Q: The target is a bacterial protein containing a HicB-like antitoxin domain, with this sequence: MHYPIVIHKDRRSDYGVTVPDLPGCFSAGSTLDEAIAMAREAIELHIEGLIEEGQPVPRAGRVEDHARDPANTGGTWAVVSIDASRLRTNAKRINITIPERVLDQVDRFARQTGDTRSGCLVKAVTEYVRQSKPKHGPSEKARTRRRAAARRK

The starting design is a 77-residue minibinder: GIEILKEIEEPIGKGQSVVFIFYKDLGSNKLFADIKLFGKVKRLYESDTEQLLSDPEILENFVTTQKRLAKRELRRQ

This is the structural model for those sequences.
């Protein structure tokens, strides 16, 4: 799989790399070679994190579409190849029993969304556990309120 | 002068941490982010810093990925 990257540098920064299709995937390097190598590793780990959390892995967009975004101007575009066989997913094979009617619902949904049975189950369980377990303190509520306030400013 | 806006320290094992410092240069009014790891400092580009400070979900994704990178590098010791 391939992802476009944009590389920026000014006098006060190292080589900075932005991955437009993966929000929050930024890297830096003191040389161009280092910045690109670190970007590839950052993309791999970002994708591994999405998979572990049962989140969709964004498809790569086109460079020309990303280049329209002002945040991506003034840099050098490149493309980074990701070898899917290098991704460490820590998946474990298990046997489970599920009511047939529920399994049919999962399989229909997987087909409709272009996913797999296992992918749908991981996403559903991850979301259920996340919503069902309260965290110590109000960190998620506080983070959500700060994000909303920042957007309005 | 500089104004510290946010500082995040994430432990990565073996008594090591990755540290993120977000600050404004008061002379230029520009935003910067430093990543400190293994005695080295790397500085992000200004527009990347702006995105990180504007959206807490983007910041969380970044910190999570950088922590994983740091742990991978620590294992290569």
């Amino acid at each position: 799989m391939h992802y476009p990257i944009v590389i920026h540098k000014d006098r006060r920064s190292d080589y900075g790399v932005t991955v437009p299709d993966l929000p929050g995937c930024f890297s830096a390097g003191s040389t161009l070679d280092e910045a690109i190598a670190m970007a590839r590793e950052a993309i791999e780990l970002h994708i591994e994190g999405l998979i572990e959390e049962g989140q969709p892995v964004p498809r790569a967009g086109r460079v020309e579409d990303h280049a329209r975004d002002p945040a991506n101007t003034g840099g050098t575009w490149a493309v980074v190849s990701i070898d899917a066989s290098r991704l460490r997913t820590n998946a474990k094979r298990i046997n489970i029993t599920i009511p047939e009617r529920v399994l049919d619902q999962v399989d229909r949904f997987a087909r409709q969304t272009g996913d797999t049975r296992s992918g749908c189950l991981v996403k559903a369980v991850t979301e259920y556990v996340r919503q069902s377990k309260p965290k110590h303190g109000p960190s998620e509520k506080a983070r959500t309120r700060r994000r909303a306030a920042a957007r309005r400013k | 002068g500089i104004e510290i806006l946010k500082e995040i320290e994430e432990p990565i094992g073996k008594g090591q941490s990755v540290v993120f410092i977000f600050y404004k240069d008061l002379g230029s009014n520009k935003l910067f982010a430093d990543i400190k790891l293994f005695g080295k400092v790397k500085r992000l580009y200004e527009s990347d810093t702006e995105q990180l400070l504007s959206d807490p979900e983007i910041l969380e994704n970044f910190v999570t990925t950088q922590k994983r990178l740091a742990k991978r590098e620590l294992r290569r010791q």

Where do they meet?

A: Binder helix 2 lies against a helical stretch of the target that includes E41, A42, L45 and H46. Both binder helices gather around target F26, while the binder's strands meet the target loop carrying R12, S13 and D14. All structures and effects on binding here are computed predictions, with no laboratory measurement behind them. Each candidate is compared with the parent sequence, meaning the best design so far.

Q: What does the swap D55F do?

A: It is predicted to be damaging. Neither aspartate nor phenylalanine at this loop position holds a steady target contact. The pose shifts and binder T65 stops resting against target H46, although other contacts form. No direct interaction explains the result.

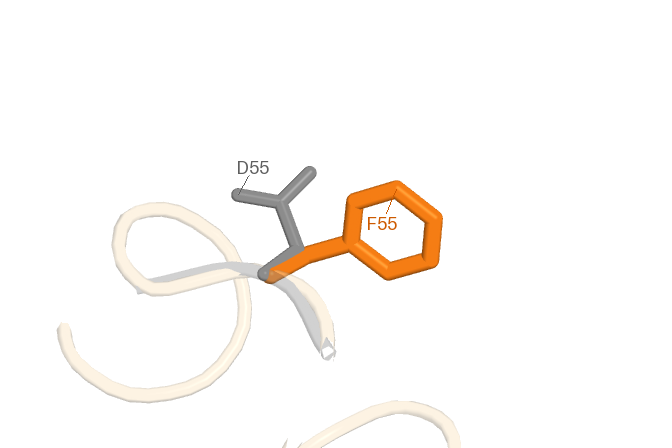
D55F, with the old side chain gray and the new one orange, overlays the old binder on the new pose; target residues, otherwise blue, are too distant to appear. Throughout, dashed lines are the polar contacts of just the one model drawn; the text goes by what most predictions agree on, which may be fewer bonds.

Q: What about F62M, in helix 2?

A: The prediction is damaging. Methionine keeps the ring's contacts with target G24 and F26, and a backbone hydrogen bond to G24 appears. However, binder D48 loses its hydrogen bond to target T18, and binder Q51 leaves target F26. The rigid ring may help organize this patch.

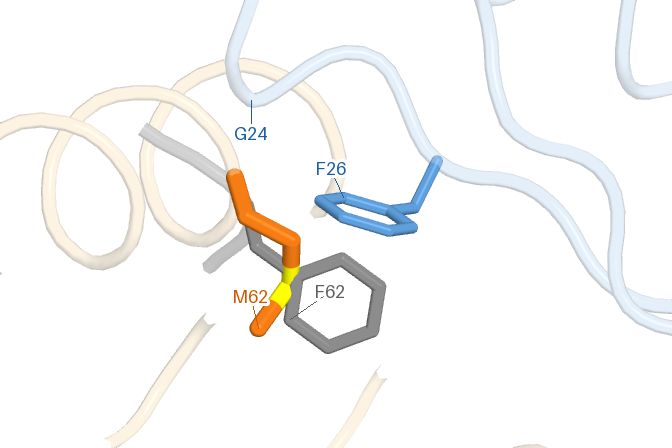
F62M is shown beside target G24 and F26.

Q: And D25Q together with F32W?

A: The pair is predicted to be tolerated, with no real change, so the parent sequence stays. In strand 2, glutamine hydrogen-bonds to target R12, where aspartate has no steady contact. In strand 3, tryptophan leans on that arginine much as phenylalanine does.

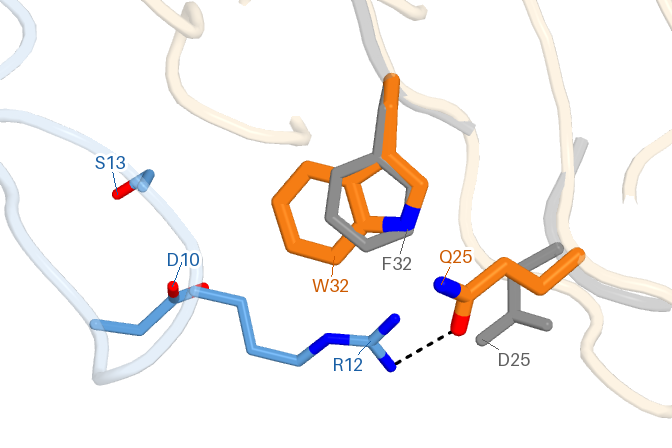
D25Q and F32W appear with target D10, R12 and S13.

Q: How does L69G with R72D fare?

A: This candidate is predicted to be severely damaging, and the binder cannot be placed reliably. In the parent's helix 2, L69 touches target E41 and L45, while binder R72 forms salt bridges with target E41 and E44. Glycine removes a hydrophobic side chain and tends to loosen helices, and aspartate would face like charges. Either could be responsible.

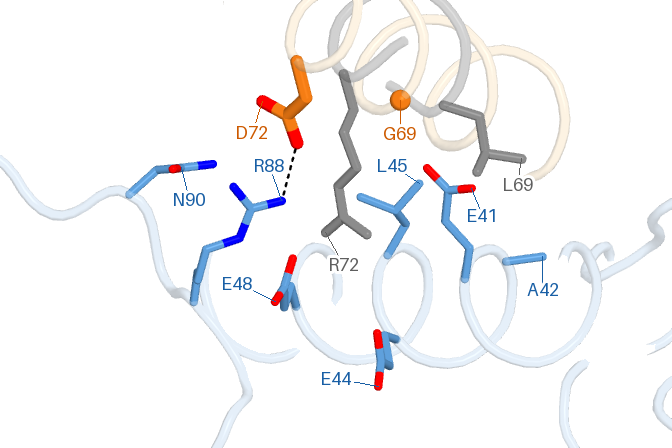
L69G and R72D are drawn with target residues including E41, A42, E44 and L45.

Q: What happens with P11K?

A: It is predicted to be tolerated, ranking level with the parent, and is not kept. Neither residue at this strand 1 position engages the target steadily.

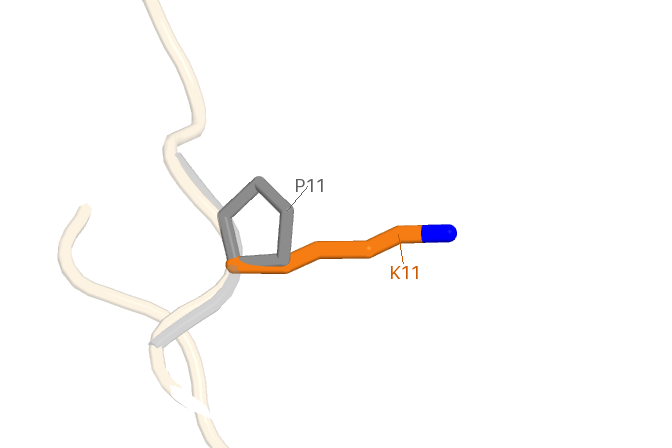
P11K is shown with the old binder overlaid on the new pose and no target residue in range.

Q: And F32Y?

A: This swap is predicted to be advantageous and enters the parent sequence. Phenylalanine touches only target R12, whereas tyrosine also lies against target D10 and S13 and hydrogen-bonds to D10. Salt bridges form from binder D25 to target R12 and from binder K30 to target D10. The added hydroxyl seems to suit this polar loop.

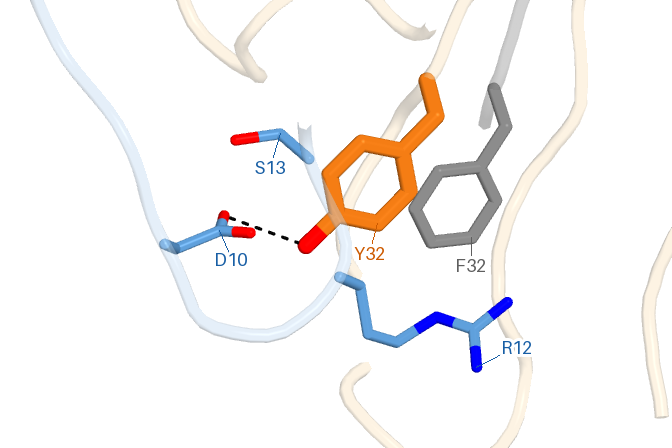
F32Y is shown with target D10, R12 and S13.

Q: What does Y32Q do there?

A: It is predicted to be damaging. Glutamine only grazes target R12, giving up tyrosine's contacts with target D10 and S13, and binder K30 loses its salt bridge. Polarity without the ring appears insufficient.

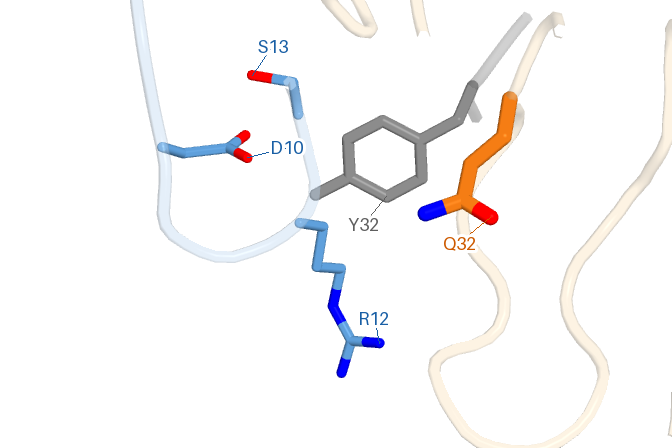
Y32Q appears beside target D10, R12 and S13.

Q: How about L69K?

A: Damaging, according to the prediction. In the current parent, leucine nestles among target M38, E41, A42 and L45; lysine retains only E41 and L45. The pose shifts, and binder Q66 loses its hydrogen bond to the backbone of target F26. This largely nonpolar patch probably accommodates a charge poorly.

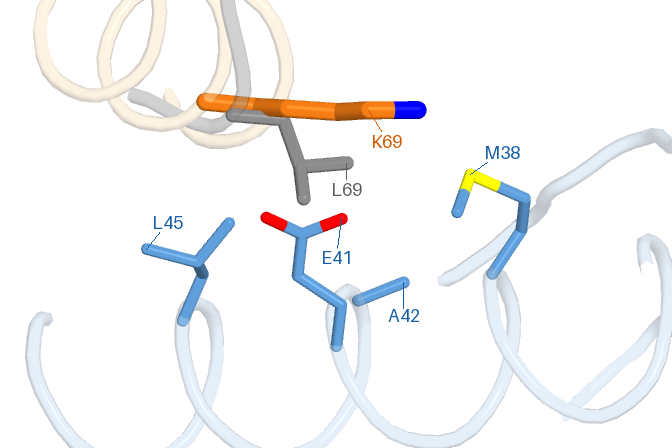
L69K is drawn with target M38, E41, A42 and L45.

Q: And E60K, in the same helix?

A: The charge reversal is predicted to be tolerated, with no net change, and is left behind. Neither side chain has a steady target partner, though binder R68 loses a hydrogen bond to the backbone of target L45.

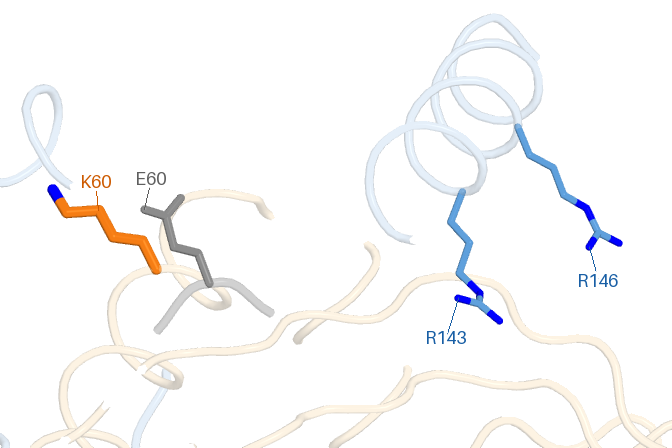
E60K is shown with target R143 and R146.

Q: What about E10R with Q66R?

A: Together they are predicted to be damaging. In strand 1, E10R gives up only a glancing contact with target P138. In helix 2, Q66R trades the hydrogen bond to target F26's backbone for a faint touch on F26 and S27. Binder R72 also switches its salt bridge from target E44 to E48. The lost hydrogen bond is a plausible cause, but neither swap is isolated.

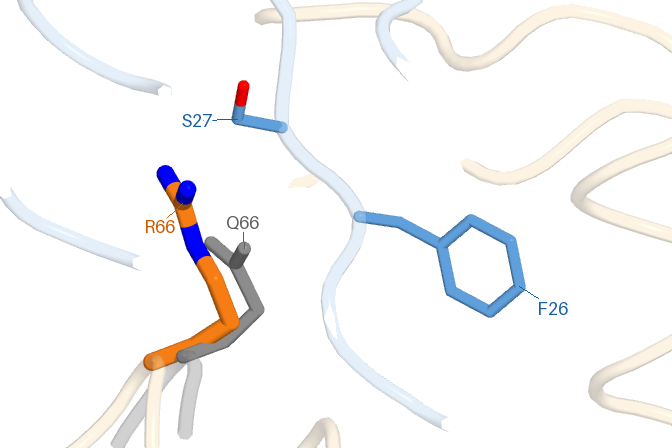
Q66R appears with target F26 and S27.

Q: How does L69F do?

A: It is predicted to be strongly damaging. The ring keeps leucine's contacts with target M38, E41 and L45 but misses A42. Binder T65, Q66 and R68 lose contacts too, and binder E73 approaches the like-charged target E41. The extra bulk probably keeps helix 2 from seating well.

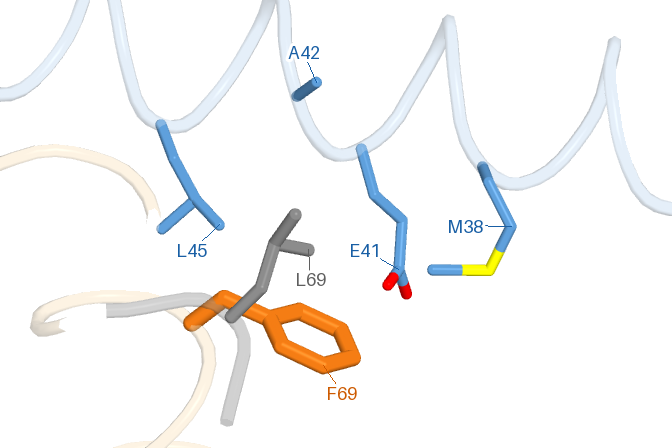
L69F is shown among target M38, E41, A42 and L45.

Q: And D48F with Q66M?

A: The predicted effect is heavily damaging. In helix 1, phenylalanine touches target T18 and F26 but lacks aspartate's hydrogen bond to T18. Methionine merely brushes target F26, without glutamine's bond to its backbone. The pose shifts, and contacts with target D10 and R12 thin out. Both polar anchors may matter, though their shares cannot be separated.

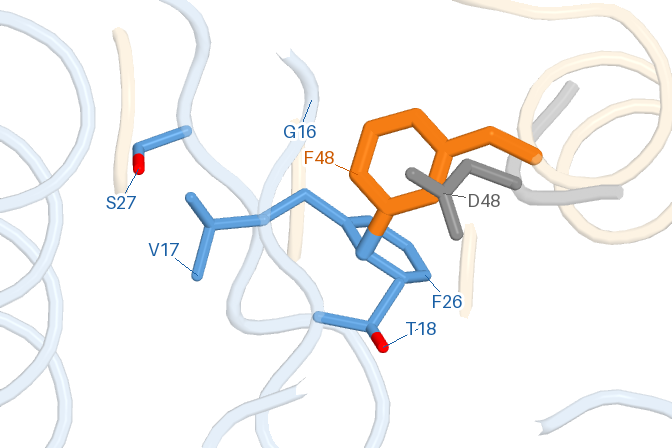
D48F is drawn with target residues including T18, F26 and S27.

Q: What comes of L52I with N61Q?

A: This candidate is predicted to be advantageous and becomes the parent sequence. Isoleucine in helix 1 keeps leucine's contact with target F26. In helix 2, asparagine's hydrogen bond to the backbone of target P23 gives way to glutamine resting against target G24 and H46. The pose shifts and some other contacts disappear, so the gain has no clear explanation and cannot be assigned to either swap.

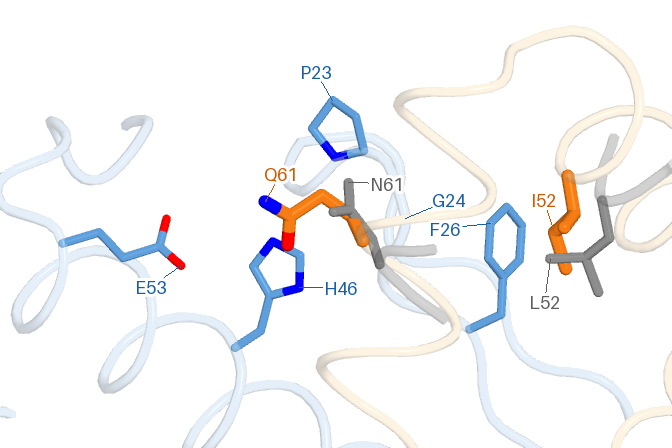
L52I and N61Q appear with target P23, G24, F26, H46 and E53.

Q: And T64K?

A: It is predicted to be advantageous and is carried forward. Threonine at this helix 2 position has no steady partner, while lysine forms a salt bridge with target E53. That pairing apparently outweighs binder Q61 losing touch with target H46.

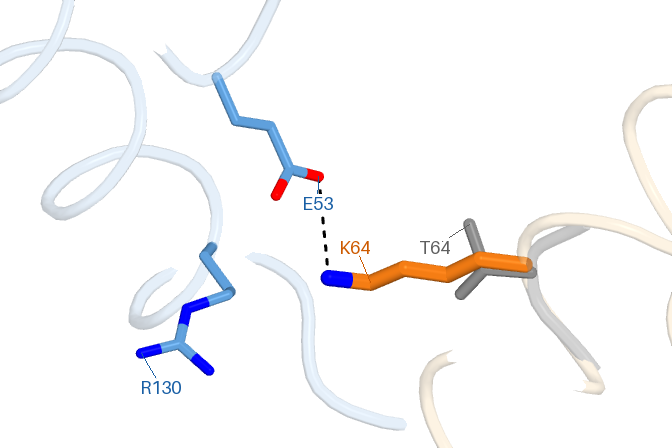
T64K is shown with target E53 and R130.

Q: What does Y45F change?

A: Very little: it is predicted to be tolerated, and the parent keeps tyrosine. Either ring in this binder loop lies against target H8, K9 and D10, suggesting that the hydroxyl is dispensable here.

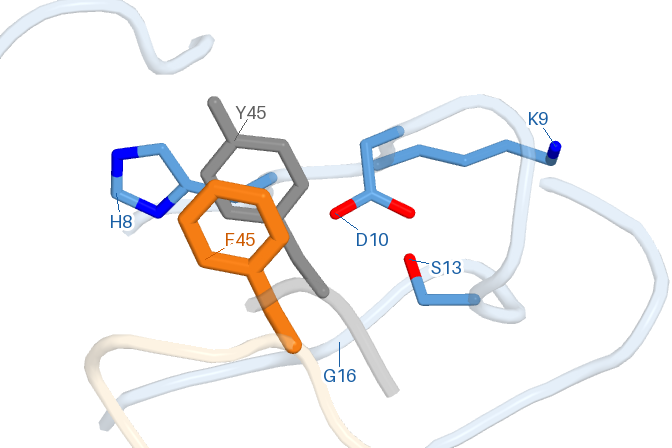
Y45F is drawn with target residues including H8, K9 and D10.

Q: How about F62D?

A: The swap is predicted to be damaging. Aspartate still touches target F26 and gains a backbone hydrogen bond with target G24, while binder K30 loses its bridge to target D10. As with methionine, the new bond does not seem to make up for the ring.

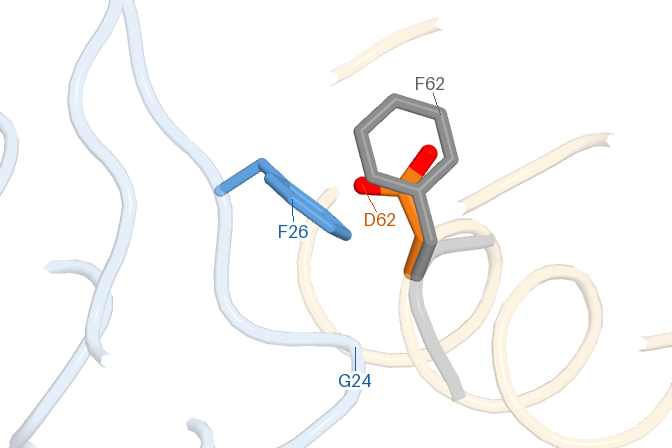
F62D appears beside target G24 and F26.

Q: And Y32F?

A: Returning to phenylalanine is predicted to be damaging. The ring still meets target R12, but its contacts with target D10 and S13 vanish, as does binder K30's salt bridge. This supports a role for the hydroxyl and its hydrogen bond.

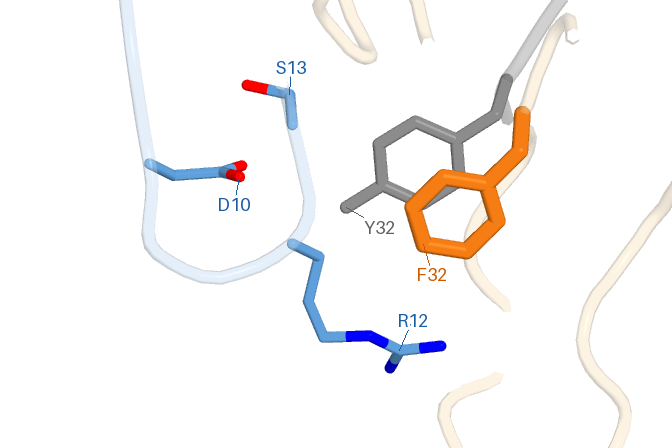
Y32F is shown with target D10, R12 and S13.

Q: What about G1M with L69V?

A: The pair is predicted to be tolerated, with no gain, and is not kept. Binder position 1 has no steady contact either way. Valine retains target A42 and L45 but loses E41, which binder R72 now leans against. A smaller aliphatic side chain apparently fits.

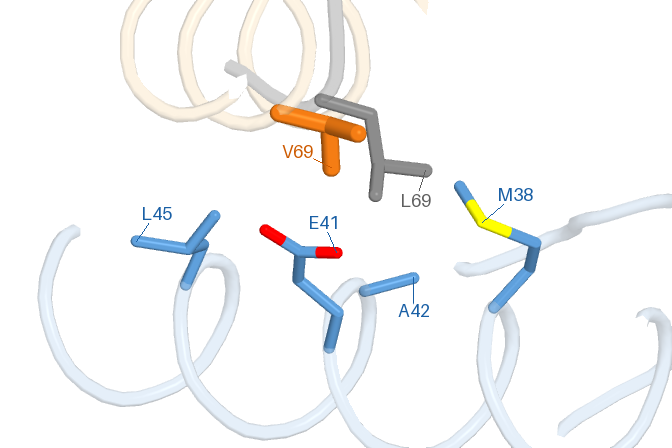
L69V is drawn with target M38, E41, A42 and L45.

Q: Which candidate ranks highest overall?

A: The one carrying F32Y, L52I, N61Q and T64K. It ranks far above the start, with a confidently predicted interface: GIEILKEIEEPIGKGQSVVFIFYKDLGSNKLYADIKLFGKVKRLYESDTEQILSDPEILEQFVKTQKRLAKRELRRQ

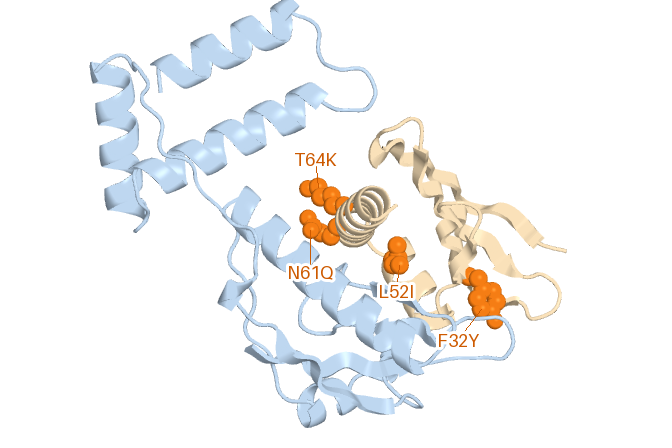
The whole final complex shows the target in pale blue, the binder in pale orange, and side chains that differ from the start as orange spheres.

Q: What does this target want from a binder?

A: The predictions favor tyrosine at binder position 32, offering both a ring and a hydroxyl to the target's D10 to S13 loop, supported by salt bridges from binder D25 and K30. At binder position 45, tyrosine or phenylalanine serves.

Around target F26, they favor phenylalanine at binder position 62. Binder D48 and Q66, which supply hydrogen bonds, and I52 with Q61 are also preferred, though that evidence comes from paired swaps.

Along the target's helical face, they favor a compact aliphatic residue at binder position 69, flanked by positive charges: binder K64, R68, R72 and R76 pair with target glutamates. The changes to avoid are lysine or a bulky ring at binder position 69, glycine there combined with aspartate at 72, and loss of the ring at 62 or the hydroxyl at 32.